# Designing a minibinder against a DUF6894 protein

The target was a DUF6894 domain-containing protein from Rhizobiaceae.

Target sequence: MSLYFFNIYNGKQSCDDVGSECTNVAEVRAEAVGTIQELVRHSLLEKKDLSSMTVNVVDGEGKTVMIVSLAASVETVAGSSLAA

Starting binder: SSAALAQMSAAENAAMEAEIKERLRKNADEYKEEIKKYLRKQGGGDDDVEEEADRRIEKLHNATVKVSSQ

This is the structural model for those sequences.
């Protein structure tokens, strides 16, 4: 069992000061999935729109082990206009 | 110990992307009802609330999810 930190970007940075104990990859994935789902819910409700967001998973040694991002797509006609 | 978790394959990352998209899709009706409730609390009329909630949910359906690991 090791600590993993789920740092969030959703317009501003929010650092995970607590961490989550995980024993395997499946648990780290489940926590990351739950984290991005909650960010989406908050964005849809409180930010009044879906925005780009990122979960950066860091281990106890400070190494990034996983990054999950969600980007709101812009539907375009006759071409692509990608706003980052 | 934690370095081993950084070795997720491209196939595993794609599966996680699909899982996230599917969970968001399955939750969309619940999210829509929460959005409508929130908007009514802000004073929105029924037709306006429905339209805005649909707009936000459509953006959710069109969102792109990416997973990477190191």
């Amino acid at each position: 069992m090791s600590l993993y930190f789920f740092n969030i970007y959703n317009g501003k940075q929010s650092c995970d000061d607590v961490g989550s104990e995980c024993t395997n990859v499946a648990e780290v994935r489940a926590e990351a999935v739950g984290t991005i789902q909650e960010l989406v819910r908050h964005s849809l409700l409180e930010k009044k729109d879906l925005s780009s967001m990122t979960v950066n998973v860091v281990d106890g040694e400070g190494k990034t082990v996983m990054i999950v991002s969600l980007a709101a797509s812009v539907e375009t006609v006759a071409g692509s206009s990608l706003a980052a | 110990s934690s370095a081993a978790l950084a070795q997720m394959s491209a196939a595993e990352n794609a599966a996680m992307e699909a899982e996230i998209k599917e969970r968001l899709r399955k939750n969309a009706d619940e999210y829509k009802e929460e959005i409508k409730k929130y908007l009514r609390k802000q004073g929105g009329g029924d037709d306006d609330v429905e339209e805005e909630a649909d707009r936000r949910i459509e953006k959710l359906h069109n969102a792109t999810v990416k997973v990477s690991s190191q």

All structures and binding outcomes here were predicted by computer, with no experiments behind them.

1. The first candidate changed glutamate 34 to aspartate and arginine 55 to glutamate. The old residues formed salt bridges with target Arg41 and Asp49, respectively. Predicted affinity showed no real departure from the starting binder, which remained the working design. Asp34 kept its bridge, while Glu55 lost contact. A new bridge from binder Glu52 to target Lys47 may have compensated.

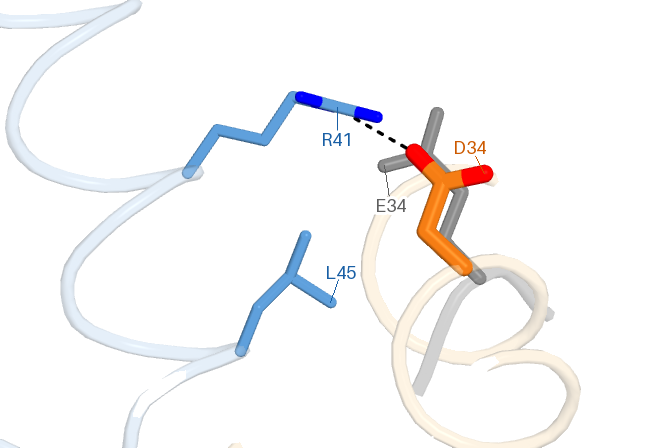
Glutamate 34 to aspartate near target Arg41 and Leu45, with the old side chain gray, the new one orange and target residues blue. Throughout, dashed lines are the polar contacts of just the one model drawn; the text follows the consensus of the predictions, so the two can differ.

2. Next came threonine 64 to valine and lysine 66 to arginine, where the binder's strand paired with target Ala71 and Ser69. With these changes, affinity was expected to hold steady, and neither was kept. Both pairings survived, probably because backbone hydrogen bonds depend little on the side chain.

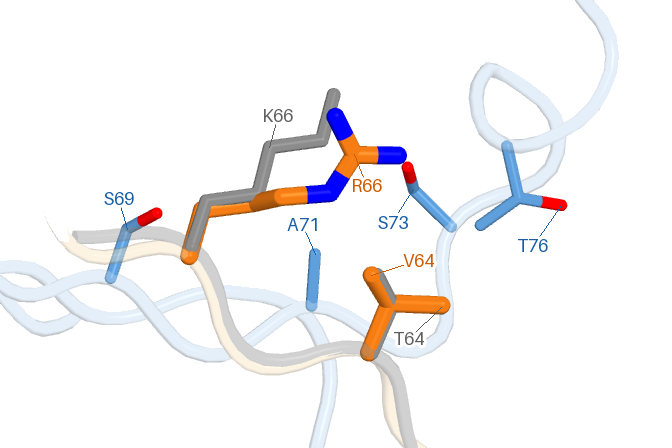
Threonine 64 to valine and lysine 66 to arginine, alongside target Ser69, Ala71 and Ser73.

3. This candidate changed methionine 16 to lysine, isoleucine 20 to valine and valine 67 to leucine. In the binder's first helix, Met16 touched target Arg29, Val33 and Met66, and Ile20 touched target Val33 and Ile36. On the strand, Val67 met target Val68. Together, the changes appeared to strongly disfavor modelled binding and were dropped. Lys16 put a positive charge beside target Arg29 and gave up two hydrophobic partners, while Val20 fell short of target Ile36. Repulsion and poorer packing probably both contributed.

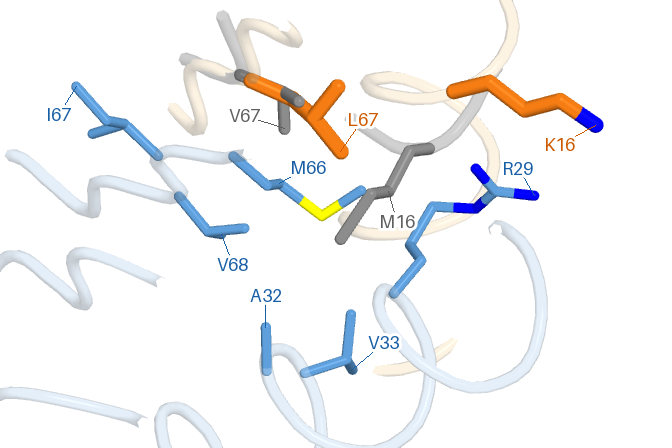
Methionine 16 to lysine and valine 67 to leucine, among target Arg29, Val33, Met66 and Val68.

4. Isoleucine 20 to lysine, tyrosine 38 to phenylalanine and leucine 60 to aspartate were tried together. On the target, Ile20 had touched Val33 and Ile36, Tyr38 had touched Leu45, and Leu60 had touched Leu50. The predicted result was a steep decline from the working design. The binder could not be placed reliably, leaving no contacts to interpret, but the two new charges facing hydrophobic surfaces were the likely cause.

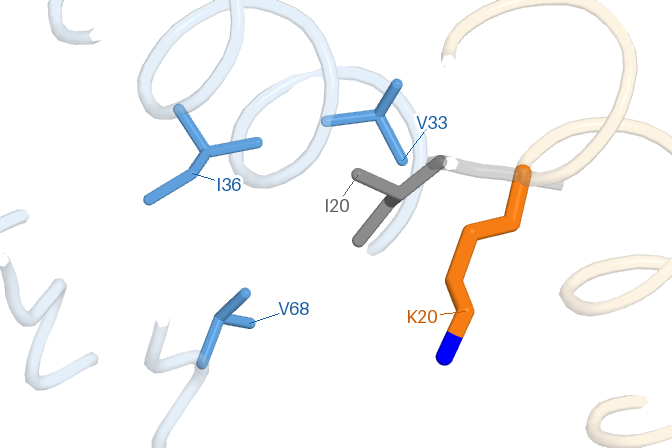
Isoleucine 20 to lysine, overlaid on the working design's pose beside target Val33, Ile36 and Val68.

5. This candidate changed tyrosine 31 to tryptophan and serine 68 to arginine. Tyr31, in the first helix, rested against target Arg41 and Leu44, while Ser68 paired with the backbone of target Ile67. With both changes, affinity was predicted to rise, and this became the working design. Trp31 kept the old contacts and added target Gln37 and Val40, whereas Arg68 simply retained the backbone pairing. The larger ring's coverage of the target helix was the likelier explanation, though neither change was tested alone.

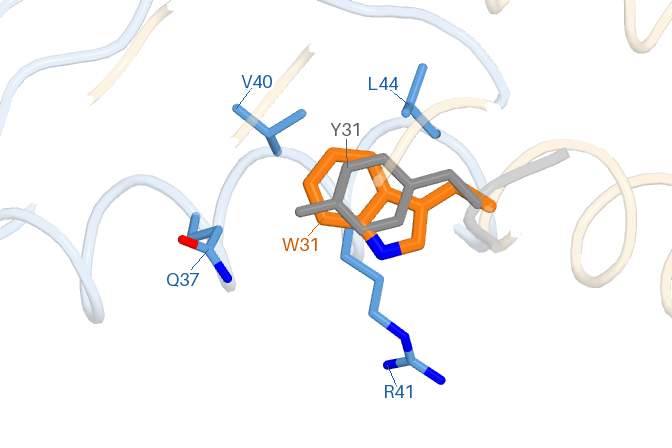
Tyrosine 31 to tryptophan, against target Gln37, Val40, Arg41 and Leu44.

6. The changes were alanine 15 to isoleucine, methionine 16 to tryptophan and leucine 60 to methionine. Ala15 grazed target Arg29, Met16 sat among target Arg29, Val33 and Met66, and Leu60, in the second helix, met target Leu50. As a set, they appeared to weaken predicted binding and were discarded. Ile15 found no lasting partner, Trp16 traded target Val33 for Val28 and Val68, and Met60 shifted to target Val40. Binder Ile20 also lost target Ile36, suggesting that the bulky tryptophan disturbed nearby packing.

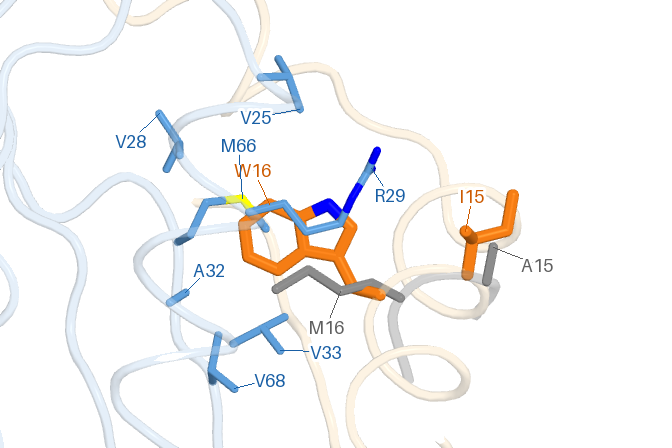
Methionine 16 to tryptophan and alanine 15 to isoleucine, near target Val28, Arg29, Val33, Met66 and Val68.

7. Methionine 16 to lysine was paired with glutamate 19 to leucine. Both old residues contacted target Arg29, the glutamate through a salt bridge. Computed affinity fell far below that of the working design. Lys16 again sat near target Arg29 and lost target Val33 and Met66, while Leu19 made no stable contact. Adding a positive charge beside the arginine while removing a negative one probably compounded the lost packing.

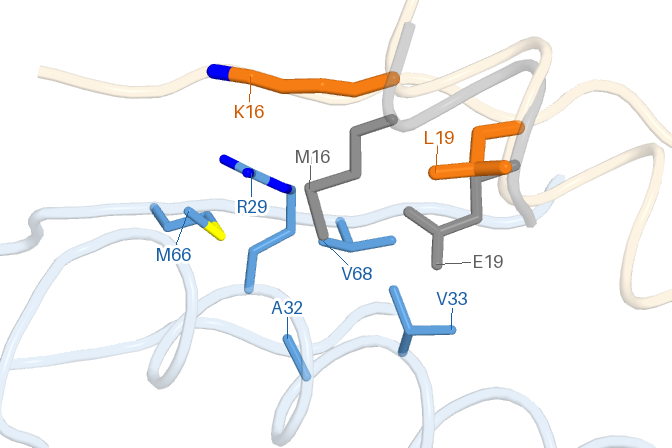
Methionine 16 to lysine and glutamate 19 to leucine, around target Arg29, Val33 and Met66.

8. This candidate changed methionine 8 to lysine, leucine 24 to isoleucine and alanine 63 to tyrosine. Met8 had touched target Val25 and Met66, Leu24 target Gln37 and Val40, and the loop residue Ala63 target Leu70. A binder carrying all three was expected to bind about as well, so the working design stood. Tyr63 added target Leu50, but Lys8 disengaged and Ile24 only brushed the surface. Gains and losses may have cancelled.

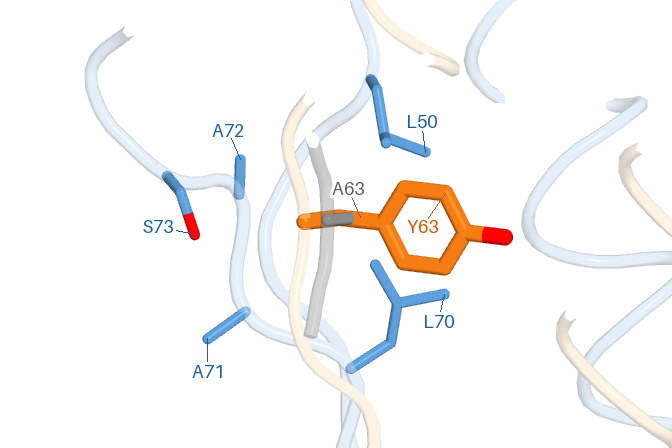
Alanine 63 to tyrosine, beside target Leu50 and Leu70.

9. Glutamate 19 to aspartate came with serine 69 to tryptophan. Glu19 had bridged to target Arg29, and the binder's Ser69 had skimmed target Val65 and Met66. Taken together, the changes appeared to disfavor modelled binding and were left behind. Asp19 lost the bridge, while Trp69 settled against target Val25 and Met66. Binder Leu5 and Met8 both lost their hold on Val25, so the new ring may have crowded out the start of the first helix.

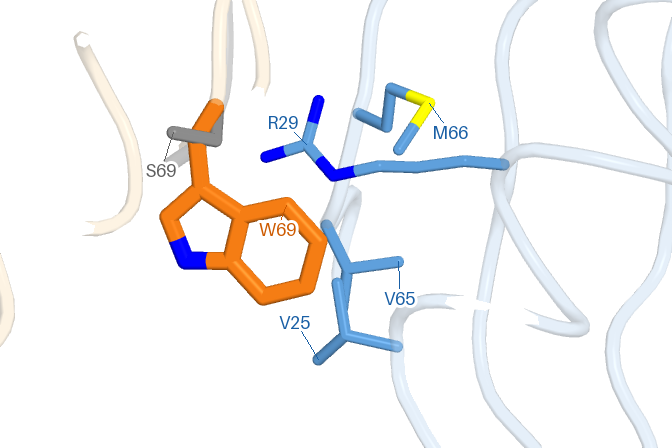
Serine 69 to tryptophan, among target Val25, Arg29, Val65 and Met66.

10. Three changes fell in the first helix: serine 2 to proline, leucine 24 to phenylalanine and tyrosine 38 to lysine. Ser2 had no regular partner in the working design, Leu24 touched target Gln37 and Val40, and Tyr38 touched target Leu45. Predicted affinity improved, and all three were carried forward. Phe24 spanned Val40 on the target's helix and Leu70 on its strand. Lys38 kept target Leu45 and gained a salt bridge to target Glu46, while Pro2 stayed unengaged. Either the ring's packing or the new charge pair could have helped.

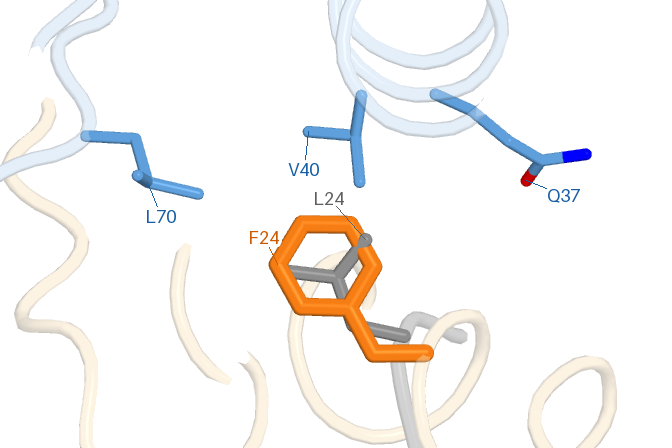
Leucine 24 to phenylalanine, with target Gln37, Val40 and Leu70.

11. Next were lysine 38 to isoleucine and arginine 68 to asparagine. Lys38 contacted target Leu45 and Glu46, and Arg68 bonded to the backbone of target Ile67. With this pair, affinity was predicted to stay level, and neither was adopted. Ile38 kept the packing without the salt bridge, and Asn68 kept the backbone bond. That hinted that the earlier gains owed more to the binder's Trp31 and Phe24 than to its new charges.

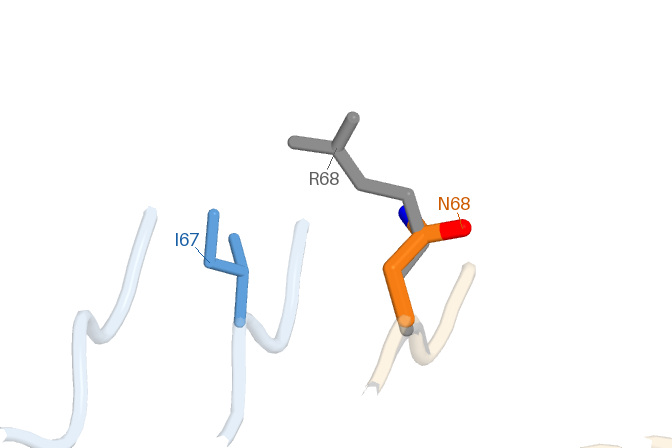
Arginine 68 to asparagine, opposite target Ile67.

12. This candidate changed alanine 63 to threonine and lysine 66 to arginine. Ala63 lay against target Leu70, and Lys66 paired with target Ser69. The combination appeared neutral for computed binding and was set aside. Thr63 switched to target Leu50, and Arg66 preserved the strand pairing. Binder Arg55 lost its bridge to target Asp49, again suggesting that this bridge was dispensable.

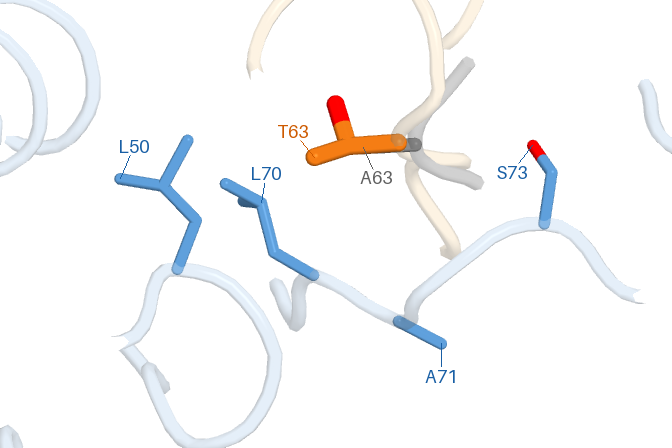
Alanine 63 to threonine, near target Leu50, Leu70, Ala71 and Ser73.

13. The second helix received glutamate 52 to lysine and leucine 60 to methionine. Glu52 had lightly contacted target Lys48, while Leu60 now touched target Val40 and Leu50. Predicted affinity roughly matched the working design, which was retained. Lys52 had no consistent partner, and Met60 rested on target Val40 and Leu44. A flexible hydrophobic side chain seemed able to stand in for leucine here.

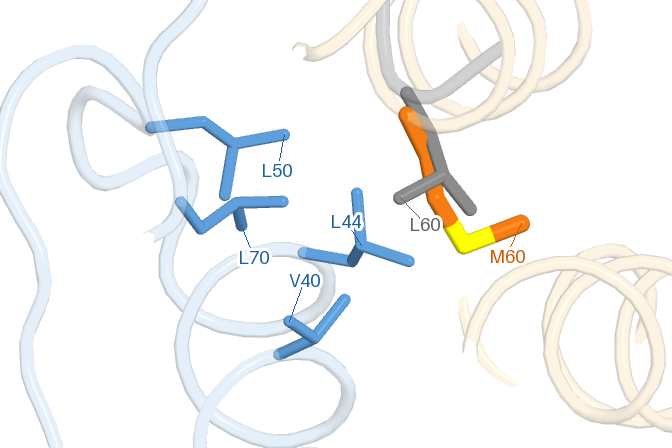
Leucine 60 to methionine, among target Val40, Leu44, Leu50 and Leu70.

14. On the strand, the changes were lysine 66 to threonine and valine 67 to methionine. Lys66 had paired with target Ser69, and Val67 had nestled against target Val68. With both in place, affinity was expected to fall, so they were dropped. Thr66 kept the backbone bond, but Met67 left target Val68 for Met66. Valine's short, branched side chain favors strands and probably fitted this spot better.

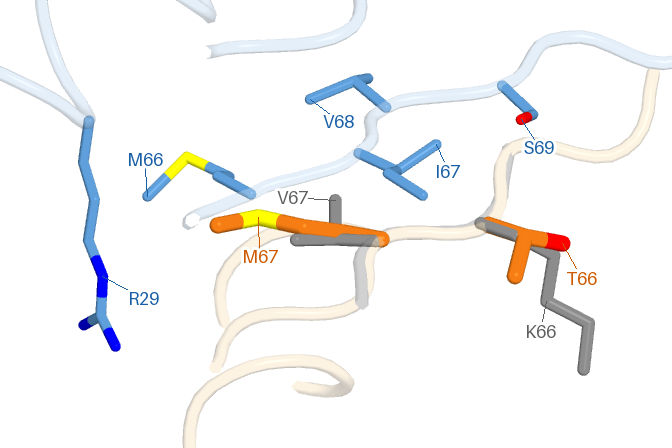
Valine 67 to methionine and lysine 66 to threonine, along target Met66, Ile67, Val68 and Ser69.

15. Asparagine 27 to glycine accompanied serine 69 to threonine. The old residues made only glancing contacts, the first with target Gln37 and the second with target Arg29, Val65 and Met66. As a pair, the changes appeared to leave predicted binding unaltered and were not kept. Gly27 lost touch, while Thr69 leaned on target Met66. Such small exchanges at the margins probably mattered little.

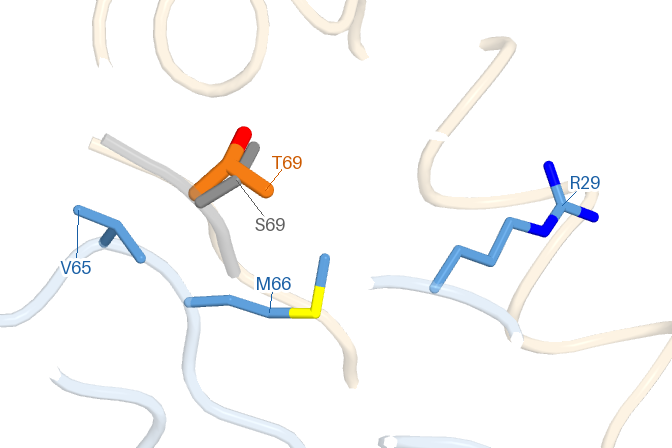
Serine 69 to threonine, beside target Arg29, Val65 and Met66.

16. This candidate changed alanine 6 to valine, arginine 23 to valine and aspartate 46 to glutamate. Only Arg23 had lasting contacts, lying across target Val33 and Gln37 and hydrogen bonding to the latter. Modelled affinity stayed about the same, and the working design stood. Val6 reached target Tyr4, Val28 and Val65, Val23 kept only its packing against target Gln37, and binder Glu46 remained free. The added contacts may have offset the lost ones.

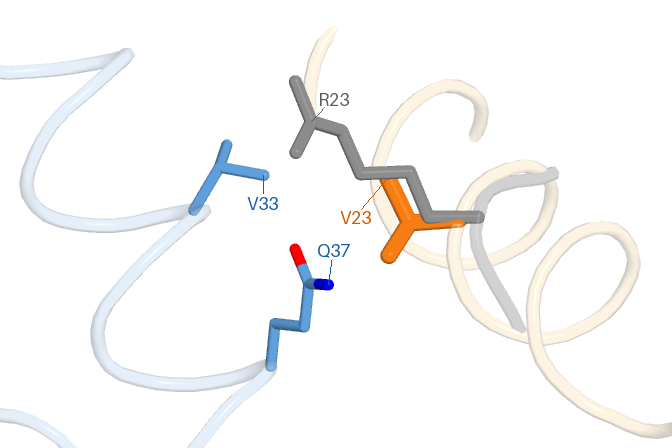
Arginine 23 to valine, facing target Val33 and Gln37.

17. The changes were glutamate 34 to glutamine, isoleucine 35 to threonine and arginine 56 to alanine. Glu34 bridged to target Arg41, Ile35 touched target Leu44, and Arg56 bonded to the backbone of target Leu44 and Lys47. A binder with all three was predicted to lose affinity, and none was kept. Gln34 reduced the bridge to a hydrogen bond, Thr35 and Ala56 hardly reached the target, and both bridges to target Asp49 disappeared. The combined losses probably loosened this end of the interface.

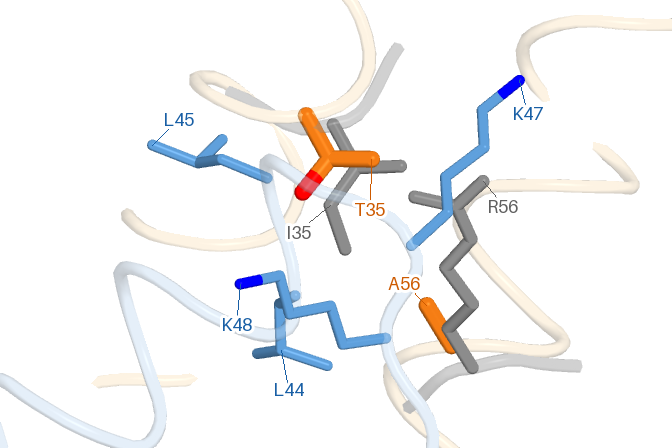
Arginine 56 to alanine and isoleucine 35 to threonine, near target Leu44, Leu45, Lys47 and Lys48.

18. This candidate changed leucine 60 to serine, valine 65 to phenylalanine and glutamine 70 to tyrosine. Leu60 touched target Val40 and Leu50, binder Val65 grazed target Ser69 and Leu70, and Gln70 paired with the target's Val65. Together, they appeared to sharply weaken predicted binding and were discarded. Phe65 met target Leu70 and Tyr70 spread over target Thr64, Val65 and Ile67, but Ser60 made only faint contact. The added rings apparently could not make up for losing a hydrophobic anchor, though they may have carried costs of their own.

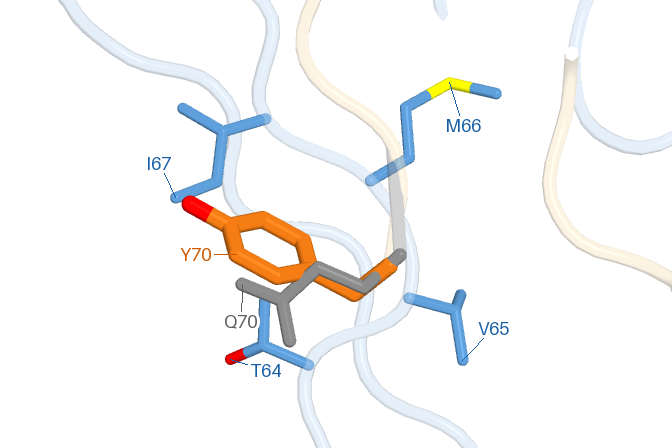
Glutamine 70 to tyrosine, alongside target Thr64, Val65, Met66 and Ile67.

19. Methionine 16 to phenylalanine was combined with arginine 23 to valine. Met16 had touched target Arg29, Val33 and Met66, and Arg23 target Val33 and Gln37. Predicted affinity showed little departure from the working design, which stayed in place. Both replacements kept those packing partners, although binder Ile20 lost its own. Phenylalanine seemed an adequate substitute, being uncharged like methionine and smaller than tryptophan.

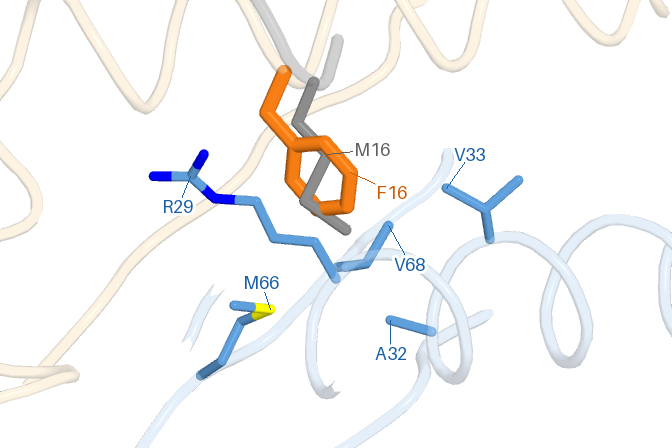
Methionine 16 to phenylalanine, among target Arg29, Ala32, Val33, Met66 and Val68.

The best design by prediction was candidate 10. It carried tyrosine 31 to tryptophan and serine 68 to arginine from candidate 5, plus serine 2 to proline, leucine 24 to phenylalanine and tyrosine 38 to lysine.

Final binder: SPAALAQMSAAENAAMEAEIKERFRKNADEWKEEIKKKLRKQGGGDDDVEEEADRRIEKLHNATVKVRSQ

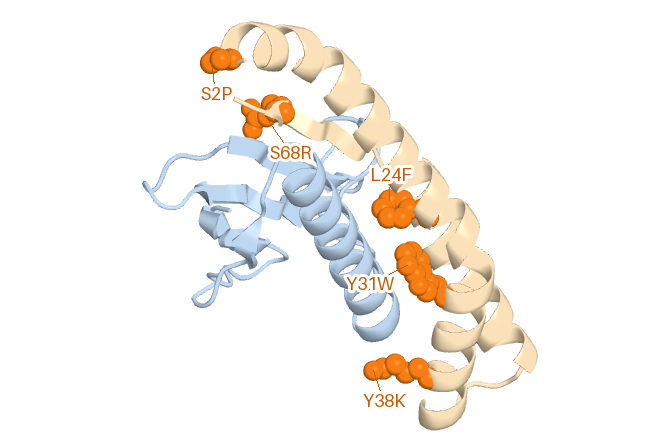
The final complex, with the target pale blue, the binder pale orange and side chains that differ from the start as orange spheres.

Overall, the predictions favored a binder that laid hydrophobic side chains along the target's helix and paired a strand with the target's strand. Both improvements included a larger, aromatic side chain beside target Val40: binder Trp31, reaching from target Gln37 to Leu44, and binder Phe24, reaching across to target Leu70. Because changes always came in groups, the roles of single positions remained inferences.

The favored binder also kept methionine or phenylalanine at 16, isoleucine at 20, leucine or methionine at 60 and valine at 67. Its Glu34, Ile35 and Arg56 seemed worth preserving as a group, holding the end of the target's helix and the loop beyond. Binder positions 64, 66 and 68 worked through their backbones and accepted different side chains, and individual salt bridges were often expendable.

The predictions argued against lysine at binder position 16, beside target Arg29, and against charged or smaller residues at 20 and 60. Extra bulk was no general remedy either: tryptophan at 16 or 69 and longer side chains at 67 appeared only in candidates expected to bind more weakly.